A binder to this site on a bacterial DUF2442 domain-containing protein faced a mixed chemical problem. Exposed hydrophobic side chains lay among acidic and basic ones on a set of β-strands and neighboring loops. Covering nonpolar surface is generally favorable, but stripping water from a nearby charge is costly unless a polar partner takes its place.

Target sequence: MTRVSSPSPVFVKALENYRLFLRFDNQEERIFDVTPYLKDTFFASLANPVIFNTVKTNGLTVEWMGNIDICPDELYENSKPL

Starting nanobody: QVQLVESGGGLVRPGGSLRLSCAASGSTYSIDLYGWYRQAPGKQRELVARINIVGTTKYADSVKGRFTISRDNAKNAVYLQMNSLKPEDTAVYYCNAIIVTGSIDDYWGQGTQVTVSS

This is the structural model for those sequences.
Amino acid sequence: MTRVSSPSPVFVKALENYRLFLRFDNQEERIFDVTPYLKDTFFASLANPVIFNTVKTNGLTVEWMGNIDICPDELYENSKPL
Amino acid sequence: QVQLVESGGGLVRPGGSLRLSCAASGSTYSIDLYGWYRQAPGKQRELVARINIVGTTKYADSVKGRFTISRDNAKNAVYLQMNSLKPEDTAVYYCNAIIVTGSIDDYWGQGTQVTVSS
């Protein structure tokens, strides 16, 4: 089985309505909608704008205050290209 | 629901300048990507320039160095400054706006005519 790792984010910016703008290391720019994740208890604190706006890239994926992150494959595969 | 209204087209001599404007209304979301497209008679619509929500731009090769796209997020507007106009720039220019949520929603204006002629 041959598997290529998903691109990693090099830039992230919090947008309104629980969306993220992302630029990946393959130069793609994509929008990720966090809203579907907010119903899970692991992600529920992201509904607080103060916490949501702490998002940063860590070189593999994005993370927020409280050790909250998204699986790198989910971040890329569930985002939409611009 | 989103409405785009272009303005600023007209007739201009070769070497002249025009500035196109496009106002977006009716959206509860910021526009993620604005584009200007053009279509000359008998040709396919082509991208002229685009600008995303963080200000990254892309231009068609035929307009690089002559055209500049910009956006004003407070006014929900996008602009195209067109300098050193040539007859081959003659076309109807369309404003495009894209909003990405759970889907990709794409909106178009009605177009504004630009004519470059002696």

Nothing was measured at the bench; all structures and outcomes were computed. Numbering runs sequentially along each chain, without an antibody scheme, and residues belong to the binder unless labelled as the target's. Each mutant was built on the best design so far, the incumbent, and its swaps were carried forward only if it took over that role.

## Mutant 1: Tyr29 and Ser103

With leucine in place of Tyr29 and methionine in place of Ser103, the interface was predicted to be less stable. In CDR1, the first binding loop, Tyr29 had rested against target Asn17 and Arg19, while Ser103 in CDR3 had grazed target Lys80. Neither replacement found a lasting partner, and Ser30 lost its backbone hydrogen bond to target Glu16.

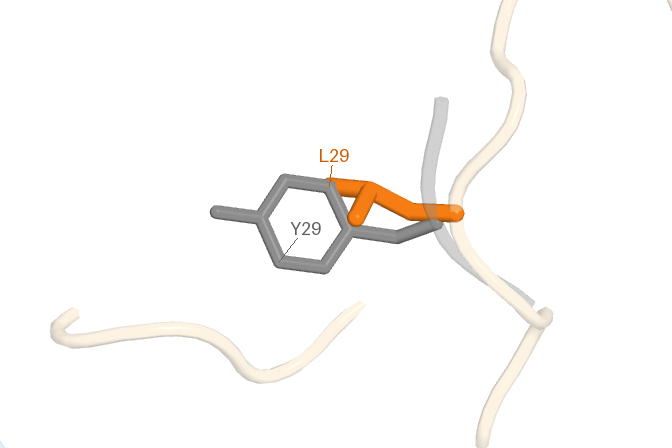
Leucine (orange) in place of Tyr29 (gray), with the old binder laid onto the new pose; target residues, blue elsewhere, were too distant to draw. Dashes in these pictures mark polar contacts in a single prediction; the text counts only contacts that most of the models share.

## Mutant 2: Ser103 and Ile104

Given threonine in place of Ser103 and lysine in place of Ile104, the mutant was expected to outperform the incumbent, and both swaps were kept. Position 103 still only grazed target Lys80. Ile104 had scarcely reached the target, whereas Lys104 hydrogen-bonded to the backbone of target Pro81 and lay against target Leu82. CDR2 also gained contacts, including a salt bridge from Arg50 to target Glu29. Lysine looked the likelier contributor, but neither swap was tried alone.

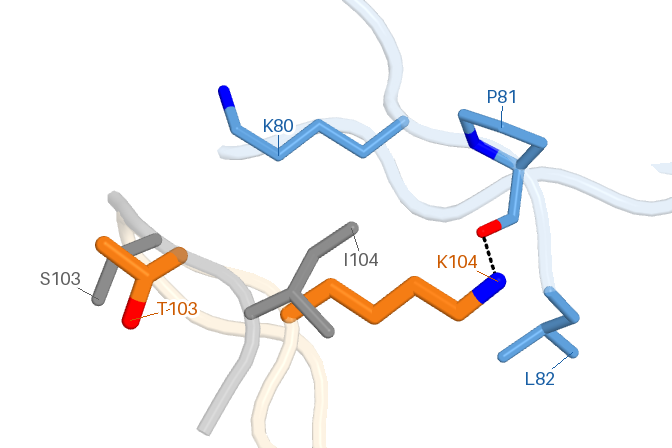
Lysine in place of Ile104 and threonine in place of Ser103, beside target Lys80, Pro81 and Leu82.

## Mutant 3: Asp32 and Thr56

Phenylalanine in place of Asp32, with aspartate in place of Thr56, seemed strongly unfavorable to predicted binding. Asp32 in CDR1 had formed a salt bridge with target Arg19 and touched target Ile31; Thr56 in CDR2 had brushed target Arg23 and Glu29. The mutant could not be placed reliably, perhaps because that charge pair was gone.

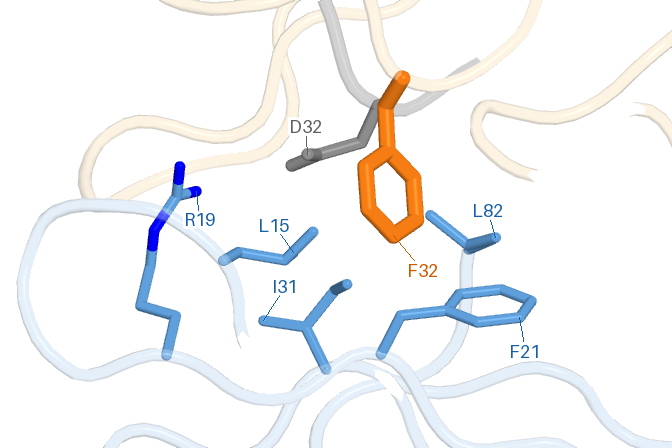
Phenylalanine in place of Asp32, near target Arg19, Phe21 and Ile31.

## Mutant 4: Tyr29 and Ser30

The modelled interface was more stable with leucine in place of Tyr29 and threonine in place of Ser30, making this the incumbent. Leu29 lay against target Glu16 and Asn17, giving up tyrosine's contact with target Arg19. Thr30 kept the backbone hydrogen bond to target Glu16 and added one through its side chain. The same leucine had appeared in a losing mutant, so its value probably depended on the accompanying swaps.

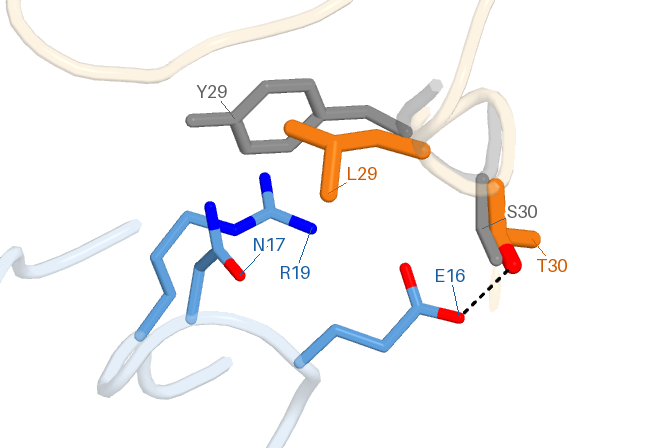
Leucine in place of Tyr29 and threonine in place of Ser30, beside target Glu16, Asn17 and Arg19.

## Mutant 5: Ile98

With valine in place of Ile98, the mutant was predicted to roughly match the incumbent, which stayed. Both CDR3 side chains only skimmed target Leu82, so losing one carbon apparently cost little.

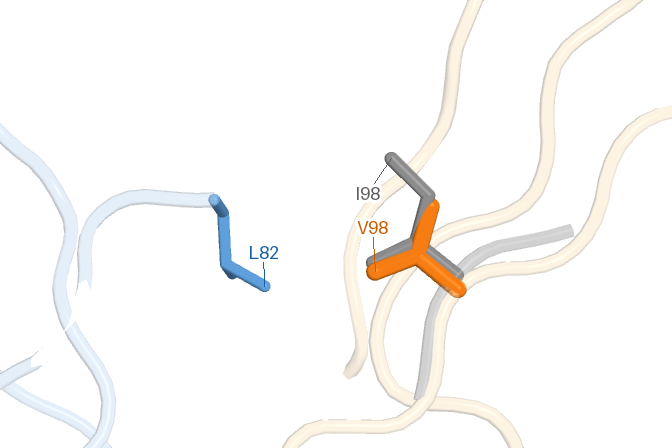
Valine in place of Ile98, near target Leu82.

## Mutant 6: Leu29 and Lys104

Phenylalanine in place of Leu29 and isoleucine in place of Lys104 appeared highly unfavorable to computed binding. The nanobody adopted another pose, in which Phe29 lacked leucine's contacts with target Glu16 and Asn17. Ile104 met target Leu15, Ile31 and Leu82, but the hydrogen bond to target Pro81 was gone. New hydrophobic contacts did not guarantee a better design.

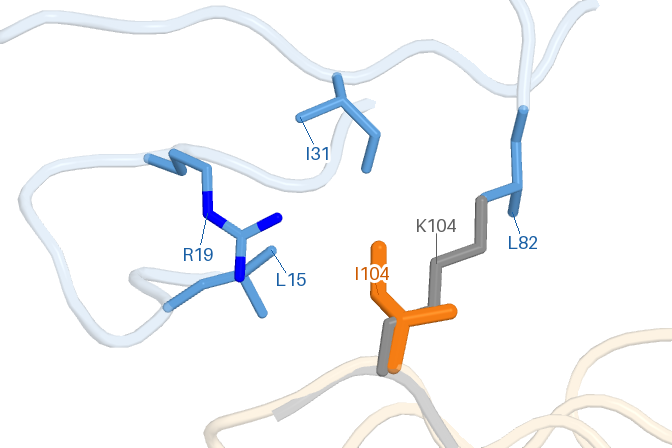
Isoleucine in place of Lys104, near target Leu15, Ile31 and Leu82, with the old binder laid onto the new pose.

## Mutant 7: Asp32 and Lys104

Alanine in place of Asp32 and isoleucine in place of Lys104 left the predicted interface far less stable. The swaps removed the groups that had bonded to target Arg19 and Pro81, and no trustworthy pose emerged. Either loss could have contributed.

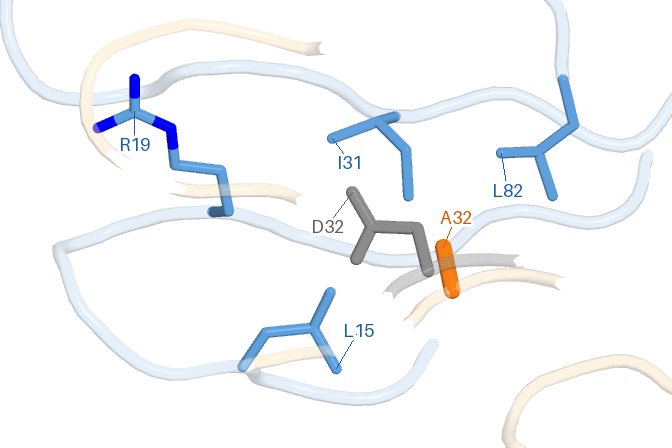
Alanine in place of Asp32, near target Leu15, Arg19 and Ile31.

## Mutant 8: Ile53

Against tyrosine in place of Ile53, the incumbent was expected to be much the better binder. This CDR2 isoleucine had nestled against target Leu15 and Phe21. Tyrosine kept the first contact but traded the second for target Lys13, suggesting that its long, polar-tipped ring fitted this nonpolar patch poorly.

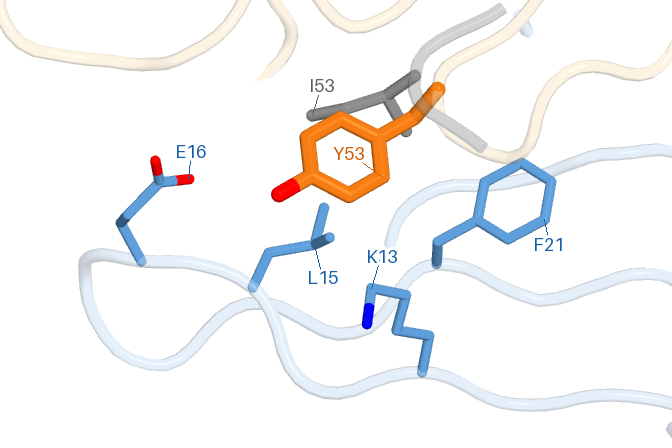
Tyrosine in place of Ile53, beside target Lys13, Leu15 and Phe21.

## Mutant 9: Asp32

Glutamine in place of Asp32 seemed very unfavorable to modelled binding. The salt bridge to target Arg19 vanished and the pose changed, with Gln32 meeting target Asp69, Ile70 and Cys71 instead. A longer, neutral side chain apparently could not anchor the original arrangement.

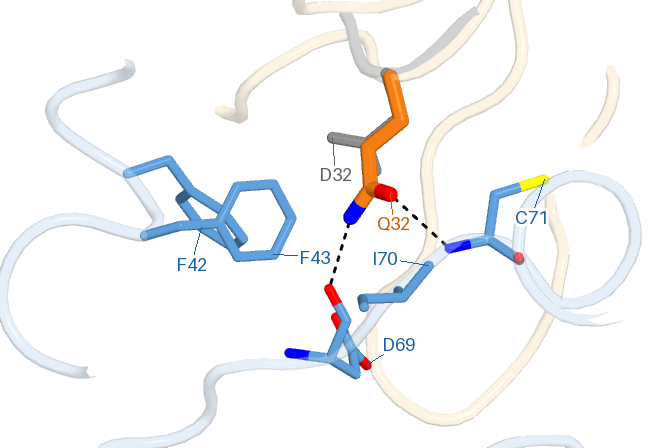
Glutamine in place of Asp32, near target Asp69, Ile70 and Cys71, with the old binder laid onto the new pose.

## Mutant 10: Arg50 and Thr101

With valine in place of Arg50 and histidine in place of Thr101, the computed interface was less stable. Neither residue at position 50 held a steady contact in this comparison. In CDR3, Thr101 had brushed target Arg19, Asp33 and Lys80, and histidine brushed target Asn17 and Arg19. These contacts did not explain the decline.

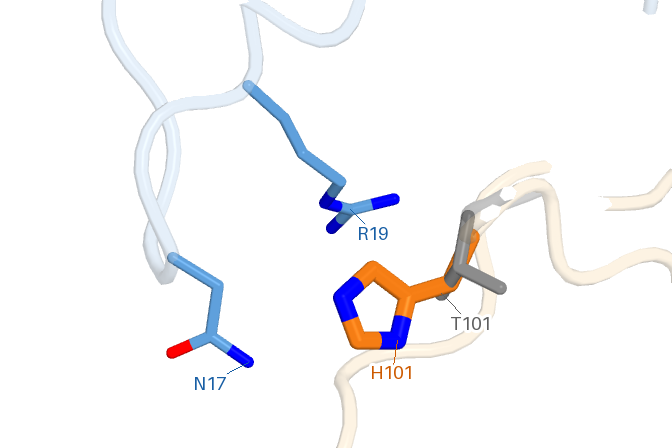
Histidine in place of Thr101, near target Asn17 and Arg19.

## Mutant 11: Arg50 and Val54

Given isoleucine in place of Arg50 and leucine in place of Val54, the mutant was predicted to bind far worse than the incumbent. Val54 had sat against target Phe21, and the mutant had no dependable pose. Leucine may have crowded that ring, but the loss of arginine could equally have mattered.

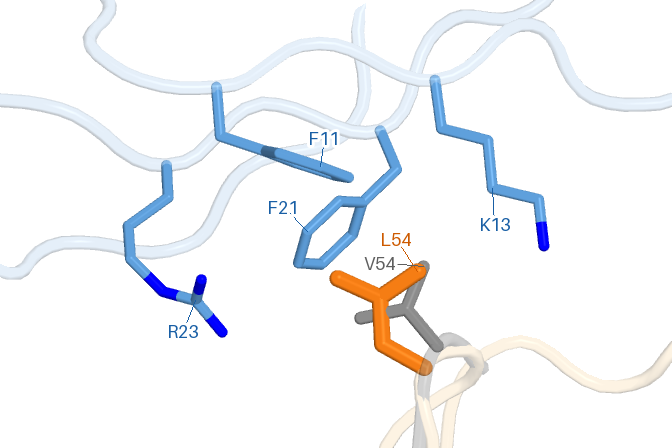
Leucine in place of Val54, near target Phe11, Lys13 and Phe21.

## Mutant 12: Leu33 and Gly102

Arginine in place of both Leu33 and Gly102 appeared sharply unfavorable to predicted binding. Leu33 had leaned on target Leu82, and the Gly102 backbone had hydrogen-bonded to target Lys80. No convincing pose remained, possibly because bulky cations suited neither a hydrophobic contact nor a close approach to lysine.

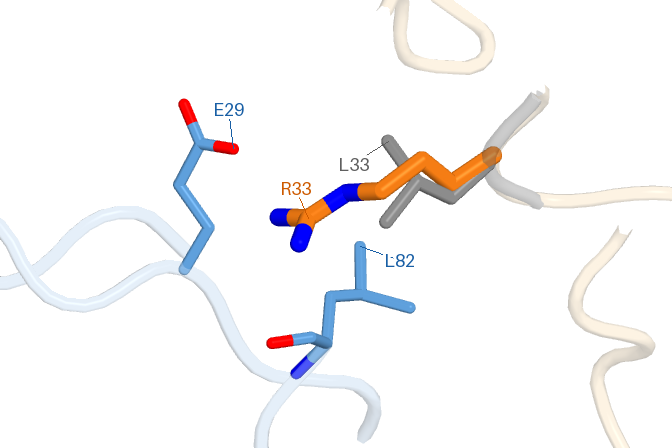
Arginine in place of Leu33, near target Glu29 and Leu82, with the mutant laid onto the earlier pose.

## Mutant 13: Leu29

With tryptophan in place of Leu29, the modelled interface was about as stable as before, so leucine stayed. Leucine had touched target Glu16 and Asn17, while tryptophan covered target Asn17 and Arg19, as the original tyrosine had. One set of contacts seemingly compensated for the other.

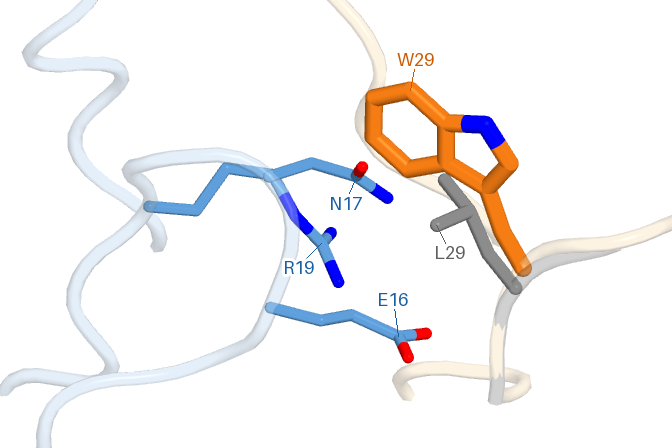
Tryptophan in place of Leu29, beside target Glu16, Asn17 and Arg19.

## Mutant 14: Asp32

Against alanine in place of Asp32, the incumbent was expected to be the better binder by far. Alanine could not pair with target Arg19, and the nanobody's placement became uncertain. This isolated one swap from mutant 7 and showed that it alone sufficed for a large predicted loss.

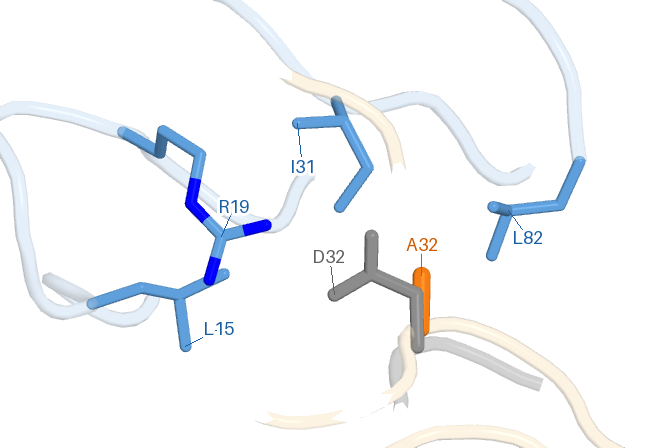
Alanine in place of Asp32, near target Arg19, Ile31 and Leu82.

## Mutant 15: Thr56

Tryptophan in place of Thr56 seemed favorable to computed binding and was carried forward. Threonine had hardly reached target Arg23 and Glu29, whereas the indole ring spread over target Phe11, Phe21 and Arg23. It probably helped by covering exposed aromatic surface, and such rings also sit well against arginine. Elsewhere, Ile98 settled onto target Leu82.

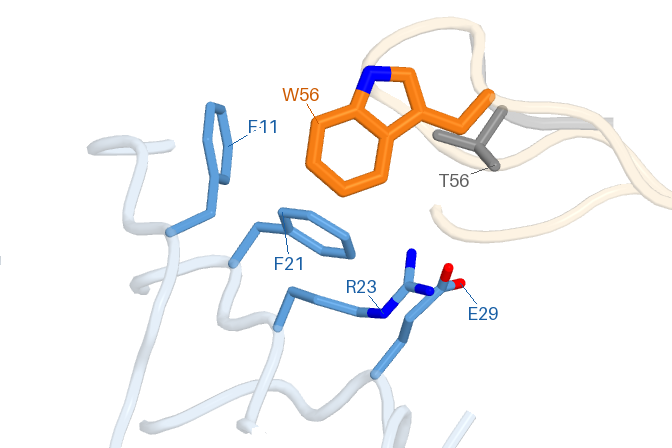
Tryptophan in place of Thr56, beside target Phe11, Phe21 and Arg23.

## Mutant 16: Thr28 and Thr30

Alanine in place of Thr28 and arginine in place of Thr30 made the predicted interface less stable. Arg30 formed a salt bridge with target Glu16 but gave up the backbone hydrogen bond to it. Positions 28 and 29 lost touch with that glutamate, as did Ile98 with target Leu82. The new charge pair apparently could not repay these losses.

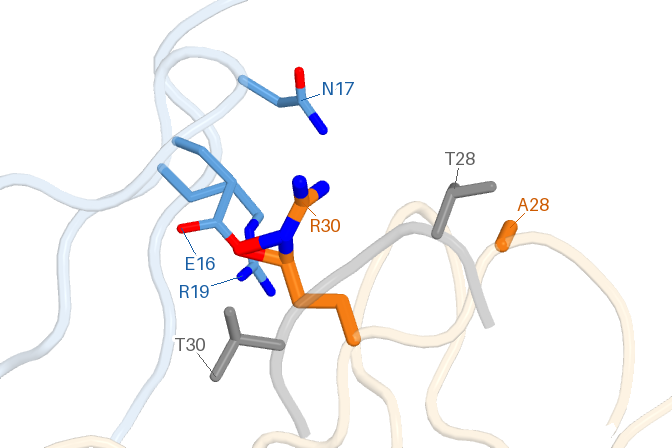
Arginine in place of Thr30 and alanine in place of Thr28, near target Glu16, Asn17 and Arg19.

## Mutant 17: Trp56

Compared with a mutant carrying glycine in place of Trp56, the incumbent remained the better predicted binder. Contacts with target Phe11, Phe21 and Arg23 disappeared with the ring, and Ile98 slipped off target Leu82. This supported the inference that the indole itself was useful.

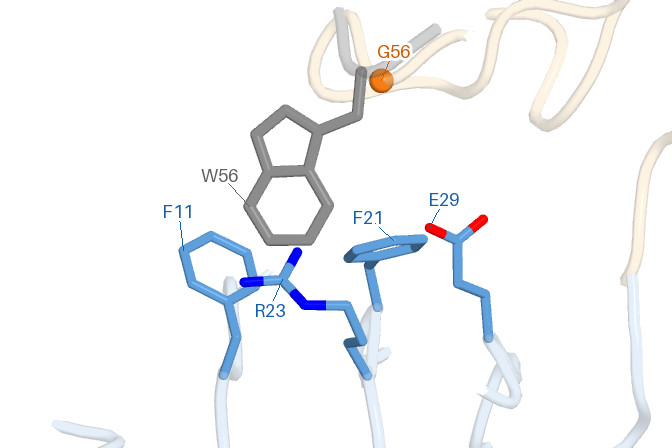
Glycine in place of Trp56, near target Phe11, Phe21 and Arg23.

## Mutant 18: Thr30 and Asp32

Isoleucine in place of Thr30 and asparagine in place of Asp32 appeared unfavorable to modelled binding. Ile30 preserved the backbone bond to target Glu16. Asn32 still touched target Ile31 but offered target Arg19 only a hydrogen bond, and CDR2 lost some contact with target Phe21 and Lys13. The decline was milder than in other mutants lacking Asp32, perhaps because asparagine retained aspartate's shape.

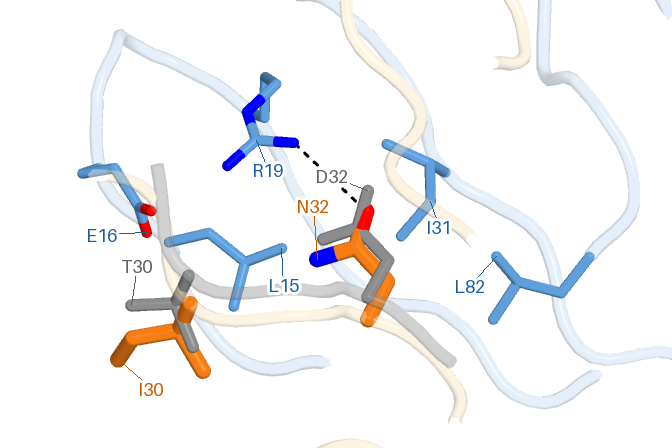
Asparagine in place of Asp32 and isoleucine in place of Thr30, beside target Glu16, Arg19 and Ile31.

## Mutant 19: Leu29 and Arg50

With isoleucine in place of both Leu29 and Arg50, the computed interface was far less stable. Leu29 had touched target Glu16, and in this incumbent Arg50 had formed a salt bridge with target Glu29. The pose shifted, and neither isoleucine kept a partner. Every mutant lacking Arg50 fared worse, though each carried a second swap.

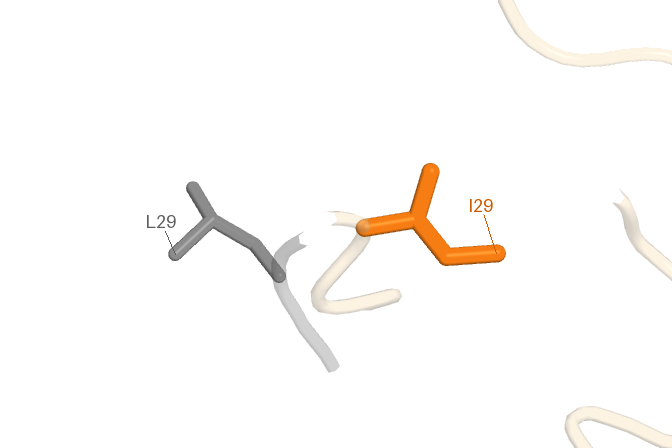
Isoleucine in place of Leu29, with the old binder laid onto the new pose and no target residue near enough to draw.

## What the predictions favored

The best design overall was mutant 15, predicted to bind far better than the start. It had acquired Leu29, Thr30, Trp56, Thr103 and Lys104.

Its sequence: QVQLVESGGGLVRPGGSLRLSCAASGSTLTIDLYGWYRQAPGKQRELVARINIVGWTKYADSVKGRFTISRDNAKNAVYLQMNSLKPEDTAVYYCNAIIVTGTKDDYWGQGTQVTVSS

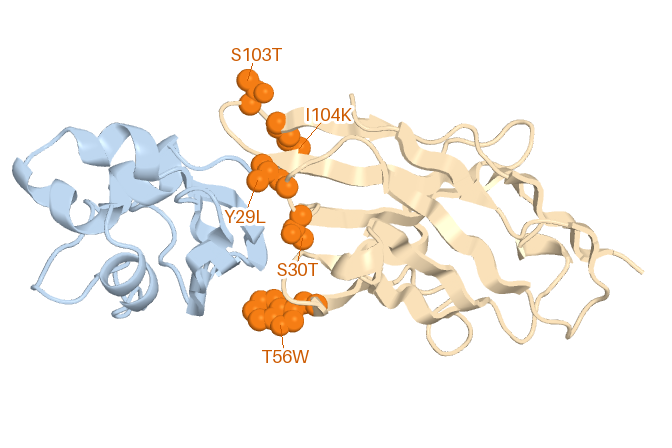
The whole final complex, with the target pale blue, the binder pale orange and side chains that differ from the start as orange spheres.

The predictions most clearly favored a short acid at position 32, facing target Arg19. They also favored hydrophobic cover for target Phe11, Leu15 and Phe21, supplied by compact Ile53 and Val54 and a broad aromatic ring at 56.

Around these, the preferred design paired Arg50 and Asn52 with target Glu29 and Lys104 with the backbone of target Pro81, while Leu33 and Ile98 covered target Leu82. Backbone hydrogen bonds joined Thr30 to target Glu16 and Val100 to target Arg19. The separate worth of these contacts was less certain. Position 29 accepted leucine or tryptophan, and position 98 isoleucine or valine.

The predictions argued against neutralizing Asp32, putting tyrosine at 53 or removing the ring at 56. More tentatively, since the swaps came in pairs, they disfavored aliphatic replacements for Arg50 or Lys104 and arginine at 30, 33 or 102.